Client: My target is a pyridoxamine 5'-phosphate oxidase N-terminal domain-containing protein from Candidatus Woesebacteria, or possibly one domain of it: MGDLNKLAKEVIKKNQYLALSTVRADGKPWTCILAYIFDDNYNFYYVSLPTSEHSKHIEKSKNVSFAIYDSTQGFGLGAGLQVEAEAEKLNEEKIPEISKMYFERKYPYGNISNDFTVGLKKMIESGVYFFYKLTPIHIWINDPNVDTDRRVEVFAK

The starting design is a 63-residue minibinder: SDKEKRLFELADQLKEDPKNEELWTEFGKVMRELMEIMSDEEIEKLAAELKAAGFKHFDILDN

This is the structural model for those sequences.
């Protein structure tokens, strides 16, 4: 169990994108890909337009799920996370703290380009882009070292 | 509208000067004002028109 918690932390630190699933008004699923950051309690954050499809879905149903996975690993080598979460749009009071995390993260696939940083910061300050928080309810990992493909809950107490 | 025309003018300028804080501040203000009066569908159409005109900044958030 402690080894799988460590593996889950490695998956989070070594990846940059999550696949977010939201629920449309008619109950059908929607999936999008988002760059993320995380805090010391393993809450997750991203930036989006509030008019995007997933943002509109979250306004009506905050219950979401997402996956983090490195698709470049061979059979038996990769681990991925499945997460049940609640999503919320953050208000402007959170911008200084979350913005610092967002722009200071050392992203494993490359940092945000300097050409985009000014515009991204200004659009957040102007209230065009918003930070969103994903608060995990349950996190599962697949154990790559077992014969049976079973997900195991991590960080449970 | 006059605000939409202004937004496209700013987008053209920002393609040539992507680190200009003053232009980005004005772009954000105009965009937020449009978002307050336009429907979600109109805003998505506007963003798509900006992308089609070569304004790629939204691509970093594209989903």
């Amino acid at each position: 169990m402690g080894d799988l918690n460590k593996l889950a932390k490695e998956v989070i630190k070594k990846n940059q994108y999550l696949a977010l699933s939201t629920v449309r008004a008619d109950g059908k699923p929607w999936t999008c890909i988002l760059a993320y950051i995380f805090d010391d309690n393993y809450n997750f954050y991203y930036v989006s337009l509030p008019t995007s499809e997933h943002s509109k879905h979250i306004e009506k149903s905050k219950n979401v799920s997402f996956a983090i996975y490195d698709s470049t690993q061979g059979f038996g080598l990769g681990a991925g996370l499945q997460v049940e979460a609640e999503a919320e749009k953050l208000n402007e009071e959170k911008i200084p703290e979350i913005s610092k995390m967002y722009f200071e993260r050392k992203y494993p696939y490359g940092n945000i380009s300097n050409d985009f940083t000014v515009g991204l910061k200004k659009m957040i300050e102007s209230g065009v882009y918003f930070f969103y928080k994903l608060t995990p309810i349950h996190i599962w990992i697949n154990d790559p070292n077992v014969d049976t493909d079973r997900r195991v809950e991590v960080f449970a107490k | 509208s006059d605000k939409e025309k202004r937004l496209f003018e700013l987008a053209d300028q920002l393609k040539e000067d992507p680190k200009n804080e003053e232009l980005w501040t004005e772009f954000g203000k105009v965009m937020r004002e449009l978002m307050e009066i336009m429907s979600d569908e109109e805003i998505e159409k506007l963003a798509a028109e900006l992308k089609a005109a070569g304004f790629k900044h939204f691509d970093i958030l594209d989903n």

Where does it sit?

Consultant: The binder's second helix lays Trp24, Phe27, Met31 and Met35 across a target patch that includes Val118, Met123 and Val128. Its third helix meets target Thr51, and its tail loop reaches target Phe116, Tyr129 and the strand residue Val47. These structures, and every shift in binding we discuss, are computed predictions that no measurement has confirmed. Each variant is compared with the baseline, the best design so far.

Client: Is the variant with Glu21→Arg and Arg32→Tyr a stronger or weaker binder than the baseline?

Consultant: Far weaker, by prediction. In the baseline's second helix, Glu21 lies against target Lys122, and Arg32 skims target Ser126, Gly127 and Val128. The variant has no reliable docked arrangement, so its contacts can't be read. Arginine beside a lysine could cause repulsion, but the effects of the two swaps can't be separated.

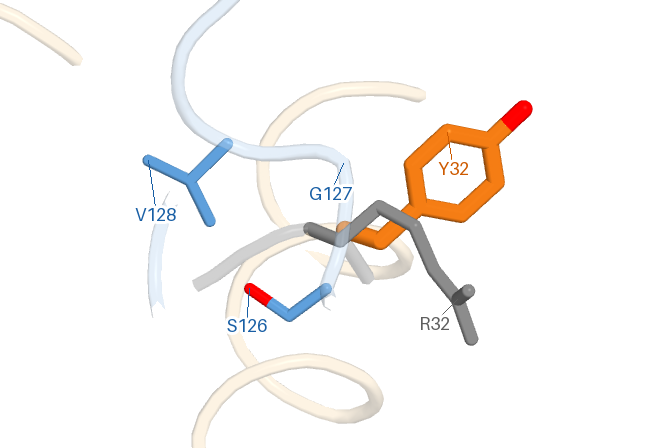
Arg32→Tyr, with the old side chain gray, the new one orange, and target Ser126, Gly127 and Val128 blue. Here and below, any dashes link polar atoms that lie close in one sampled model; the text follows the consensus of the predictions, so the two can differ.

Client: Is His57→Tyr a gain-of-affinity swap?

Consultant: No, predicted affinity is about unchanged. In the tail, His57 rests against target Phe116 and hydrogen-bonds to its backbone. Tyrosine keeps the Phe116 contact, reaches target Gly119 and bonds to the backbone of target Asp115 instead. One polar ring seems able to stand in for another, and the baseline keeps histidine.

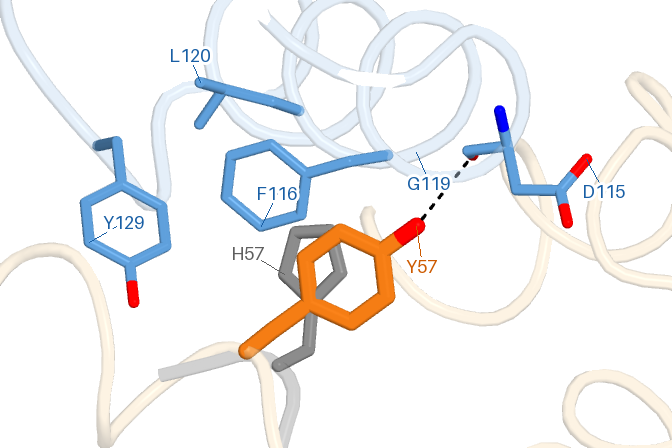
His57→Tyr beside target Asp115, Phe116 and Gly119.

Client: What would you expect from Ile60→Gln together with Asn63→Asp?

Consultant: Expect weaker binding, likely. The tail's Ile60 leans on target Phe116, whereas glutamine finds no lasting partner. Binder Asn63 sits against target His54, which aspartate only brushes, along with nearby Glu53. Losing a hydrophobic contact could hurt, as could bringing like charges together, but neither swap is isolated.

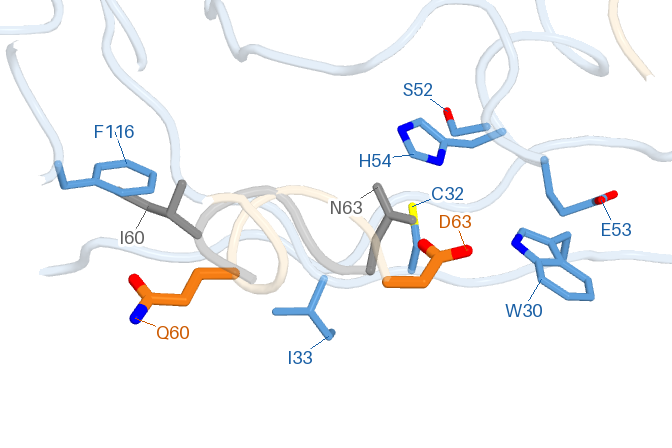
Ile60→Gln and Asn63→Asp, with target Glu53, His54 and Phe116.

Client: Does Lys19→Thr do anything to binding at all?

Consultant: Not really, it's predicted to be neutral. From a binder loop, Lys19 touches target Asn114, Asp115 and Val118, forming a salt bridge with the aspartate. Threonine loses the bridge and the Asn114 contact but keeps the rest. A salt bridge also appears between binder Glu21 and target Lys122, which may compensate.

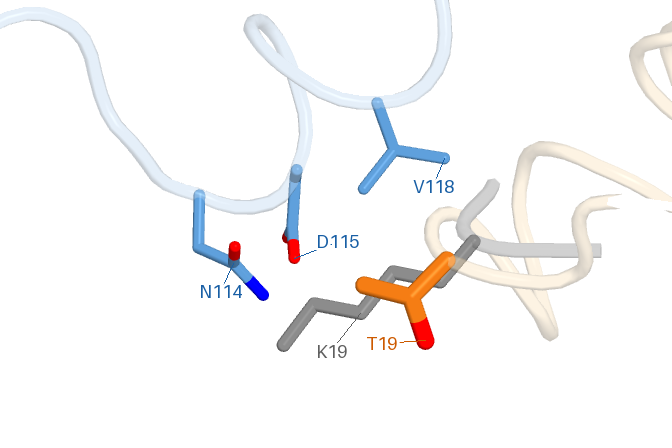
Lys19→Thr near target Asn114, Asp115 and Val118.

Client: After Pro18→Ala, does binding go down?

Consultant: No, modelled binding stays level. Either residue in this loop position only grazes target Asp115 and Val118, so there is probably little to lose. Elsewhere, binder Lys56 gains contact with target Phe116 and binder His57 with target Met123, without evident benefit.

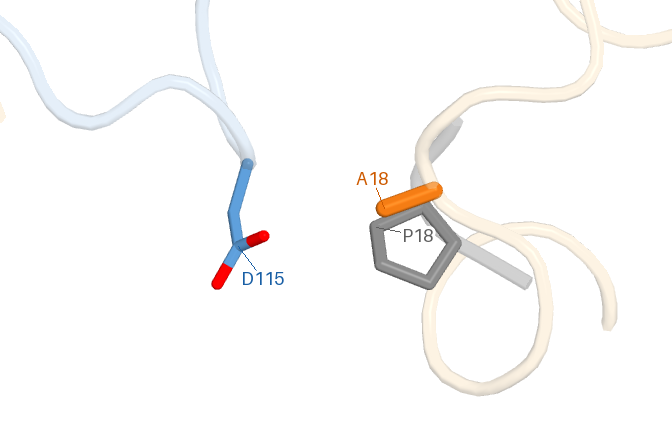
Pro18→Ala next to target Asp115.

Client: Is the variant with Lys19→Ala and Phe58→Arg stronger or weaker than the baseline?

Consultant: Weaker, as computed. Alanine gives up the salt bridge to target Asp115. In the tail, arginine still meets target Tyr129 as phenylalanine does, but neighboring binder His57 no longer nestles against target Phe116, and the third helix loses contacts too. Since threonine at 19 drops the same bridge harmlessly, I suspect the charge placed in an aromatic position, though alanine may contribute.

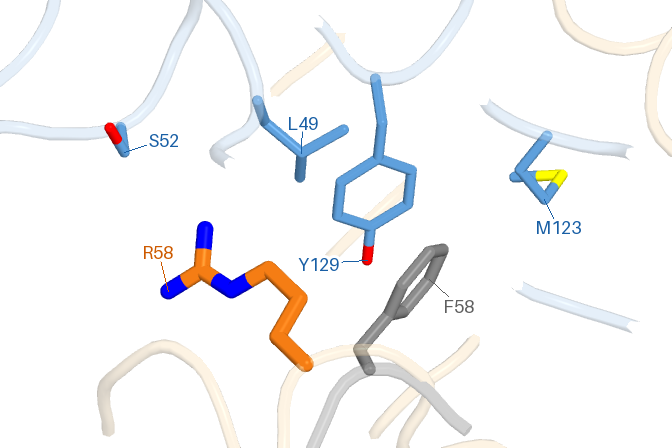
Phe58→Arg among target Leu49, Met123 and Tyr129.

Client: Does pairing Phe58→Tyr with Ile60→Val gain affinity?

Consultant: No, it reduces predicted affinity. Binder Phe58 and Ile60 bear on target Tyr129 and Phe116 respectively, while their replacements make only glancing contact with Phe116. Both swaps look conservative, one adding a hydroxyl and the other removing a carbon. This stretch of tail apparently needs a close fit, though I can't say which swap disturbs it.

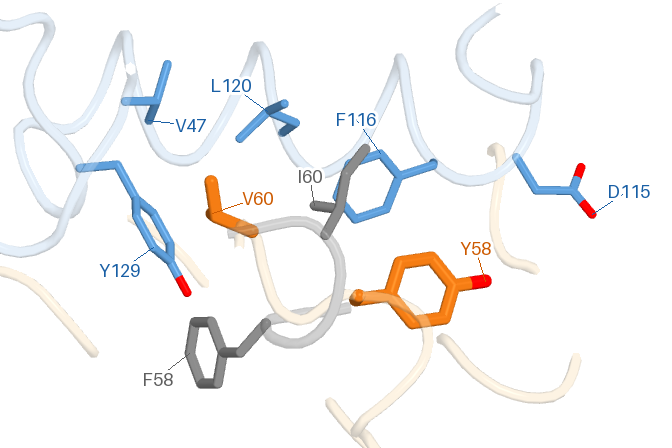
Phe58→Tyr and Ile60→Val, with the old binder overlaid on the new pose, near target Phe116, Leu120 and Tyr129.

Client: What should I expect if Leu61→Tyr is applied?

Consultant: Expect roughly unchanged binding. The tail's Leu61 contacts target Val47 and Tyr129, and tyrosine retains only Val47. There seems to be room for a ring, but the extra bulk buys nothing.

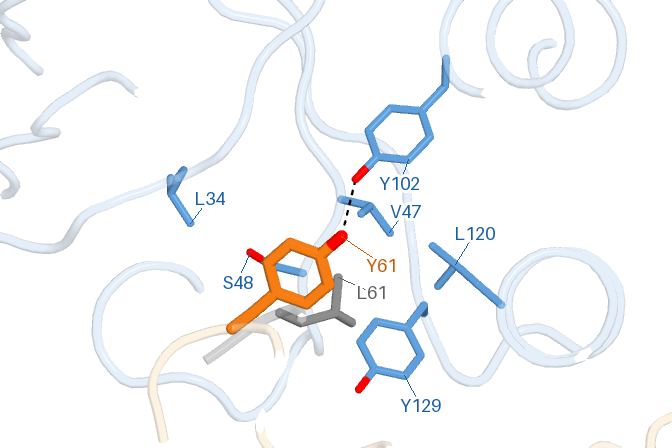
Leu61→Tyr with target Leu34, Val47 and Tyr129.

Client: Does Asp62→Ser affect binding at all?

Consultant: Not really, it's neutral in the prediction. This tail aspartate just reaches target Ile33, and serine adds only faint contact with target Leu34 and His54. Binder His57 gains a backbone hydrogen bond to target Tyr129, to no clear advantage. The charge at 62 appears dispensable.

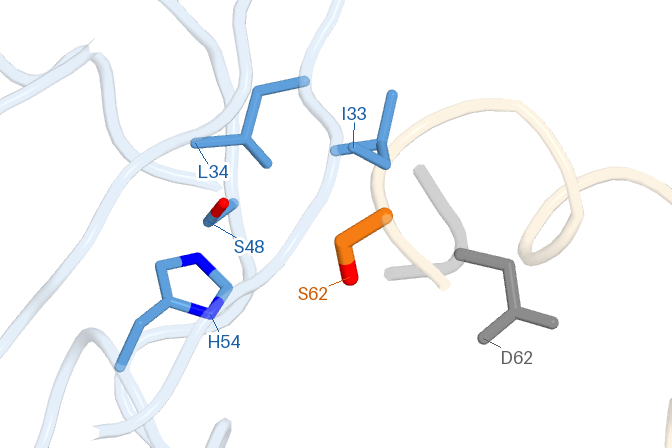
Asp62→Ser near target Ile33, Leu34 and His54.

Client: With Glu21→Arg and Ile43→Leu, does binding drop?

Consultant: Yes, it is predicted to drop. Arginine at 21 has only slight contact with target Lys122, where glutamate sits snugly. On the third helix, leucine likewise loosens isoleucine's hold on target Thr51. Both variants carrying Arg21 fare worse, which fits charge repulsion, but each includes a second swap that could be responsible.

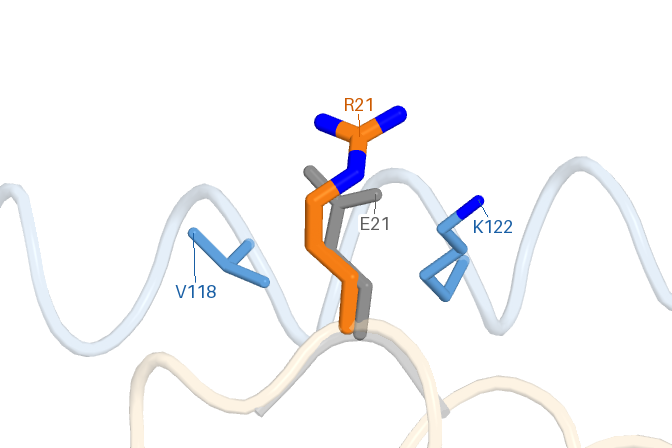
Glu21→Arg beside target Val118 and Lys122.

Client: Is the Lys56→His variant a stronger or weaker binder?

Consultant: Neither, it's computed to be about on par with the baseline. Lys56, in the tail loop, hardly reaches target Phe116, and histidine has no consistent target contact. Such a peripheral side chain probably contributes little either way.

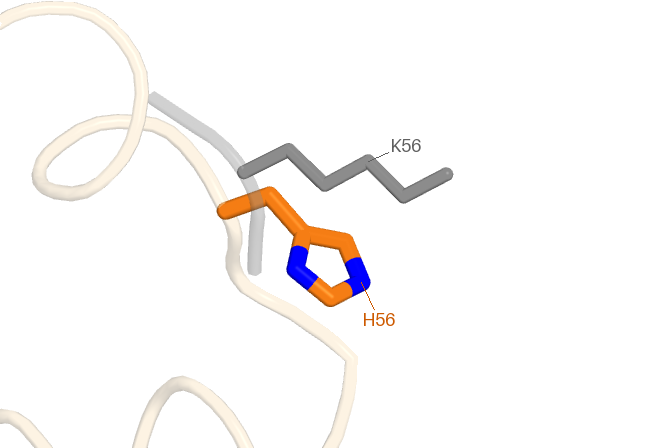
Lys56→His, with no target residue close enough to be drawn.

Client: Is Leu61→Asn a gain-of-affinity swap?

Consultant: Yes, predicted affinity improves, and this variant becomes the baseline. Leucine makes nonpolar contact with target Val47 and Tyr129. Asparagine instead settles against target Leu34 and hydrogen-bonds to the Val47 backbone. Farther off, binder Glu21 forms a salt bridge with target Lys122, and binder Arg32 closes onto target Ser126 and Val128. A small amide may satisfy backbone groups on the target's strands that neither leucine nor tyrosine engages, though the distant contacts could also help.

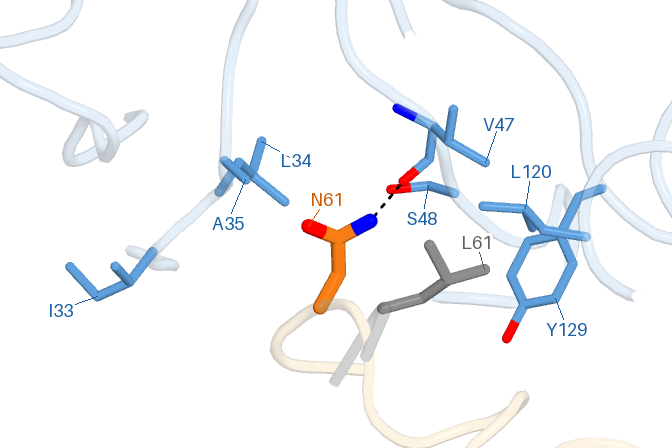
Leu61→Asn among target Leu34, Ala35, Val47 and Tyr129.

Client: What would you expect from adding Asp40→Ala and Asn63→Gln to that baseline?

Consultant: Expect stronger binding, probably, so both swaps join Asn61 in the baseline. On the third helix, Asp40 touches target Thr51 and Lys56, and alanine keeps just Thr51. At the tail's tip, Asn63 has no stable partner in the Asn61 design, while the longer glutamine reaches target Phe116. That added contact is a plausible reason, but the swaps come together and neither can take the credit alone.

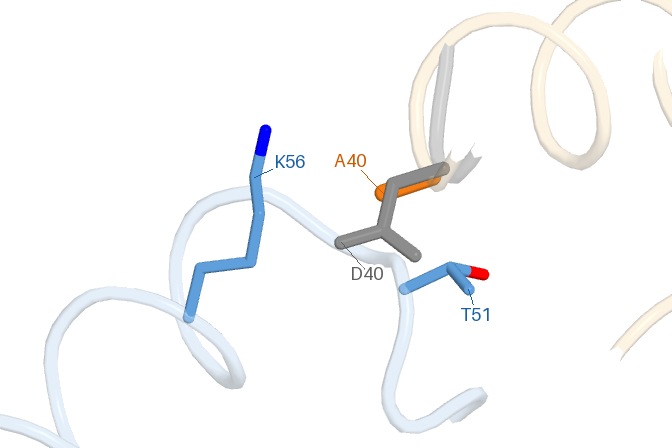
Asp40→Ala beside target Thr51 and Lys56.

Client: Does Asp59→Phe do anything to binding?

Consultant: Yes, it greatly weakens predicted binding. The tail's Asp59 holds no persistent target contact, and phenylalanine merely grazes target Tyr129. Elsewhere, binder Arg32 eases off target Ser126 and Val128, and binder Glu44 loses its hydrogen bond to the backbone of target Ser52, although binder Trp24 gains contact with target Val118. The local contacts don't explain so large a loss. Perhaps aspartate helps shape the tail.

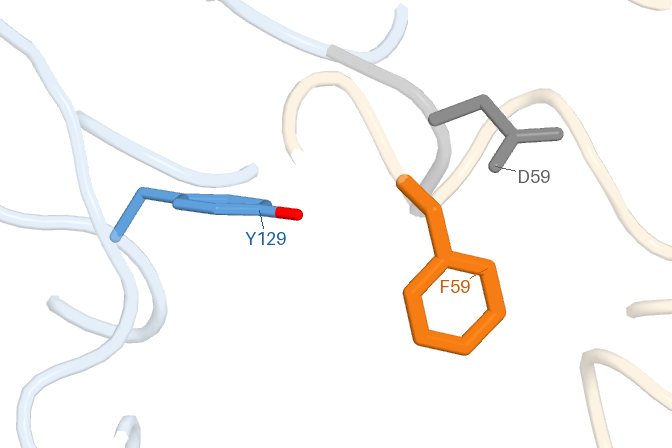
Asp59→Phe near target Tyr129.

Client: After Glu44→Met, does binding go down?

Consultant: No, it stays level in the prediction. From the third helix, Glu44 hydrogen-bonds to target Thr51 and the backbone of Ser52. Methionine gives up those bonds and lies along target Leu49, Thr51 and Ser52. Nonpolar contact seems to repay the lost polar ones, and the baseline keeps glutamate.

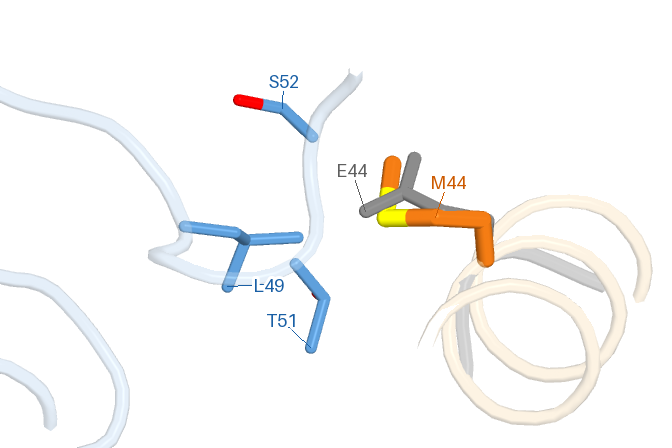
Glu44→Met with target Leu49, Thr51 and Ser52.

Client: Is the variant combining Arg32→Lys with Glu44→Met stronger or weaker?

Consultant: Neither, it's predicted to be about on par with the baseline. Methionine makes the same trade as before. Binder Arg32 lies along target Ser126, Gly127 and Val128 and hydrogen-bonds to the Ser126 backbone, whereas lysine scarcely reaches them. With methionine neutral alone, arginine's contacts look dispensable. That also suggests the similar losses in the Phe59 variant aren't enough to explain its decline.

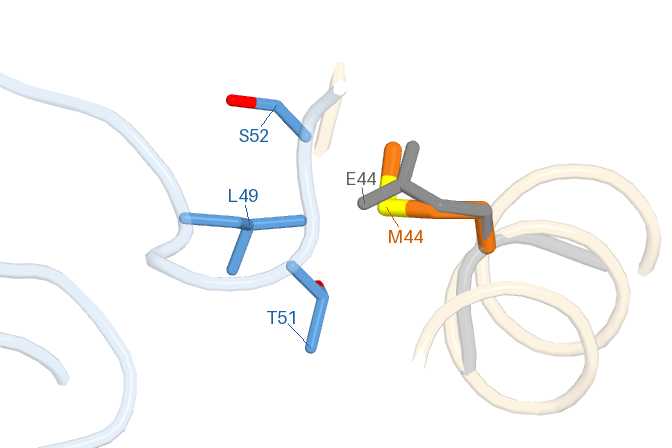
Glu44→Met in the paired variant, beside target Leu49, Thr51 and Ser52.

Client: Which design comes out best overall?

Consultant: The one carrying Asp40→Ala, Leu61→Asn and Asn63→Gln. It has a confidently modelled interface and is predicted to bind far better than the start: SDKEKRLFELADQLKEDPKNEELWTEFGKVMRELMEIMSAEEIEKLAAELKAAGFKHFDINDQ

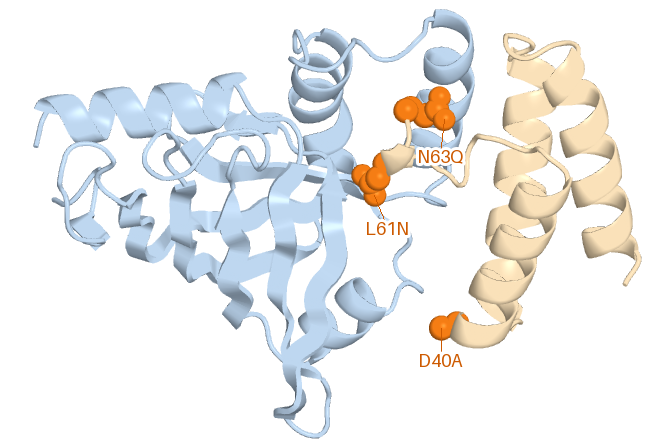
The whole final complex, with the target pale blue, the binder pale orange, and the side chains from Asp40→Ala, Leu61→Asn and Asn63→Gln as orange spheres.

Client: So what does this target want from a binder?

Consultant: The predictions favor a hydrophobic face bordered by polar contacts. Binder Trp24, Phe27, Met31 and Met35 cover the region around target Met123 and Val128, though no swap tests them. In the tail, Phe58 and Ile60 together fit against target Val47, Leu49, Phe116, Leu120, Met123 and Tyr129, and every variant altering either fares worse, always with a second swap present.

Beside that pair, the predictions favor a small amide at binder position 61. In the final design, Asn61 touches target Leu34 and bonds to the backbone of target Ala35 rather than Val47. A hydrogen-bonding ring suits position 57, and Gln63 against target Phe116 is favored jointly with Ala40 against target Thr51. Binder positions 18, 19, 56 and 62 tolerate their single swaps, 44 accepts glutamate or methionine, and 32 appears to accept lysine.

On these predictions, keep Glu21 facing target Lys122 and Ile43 on target Thr51, and be wary of adding polarity or trimming bulk at 58 and 60. Avoid phenylalanine in place of Asp59, a residue that appears to matter even without a steady contact of its own.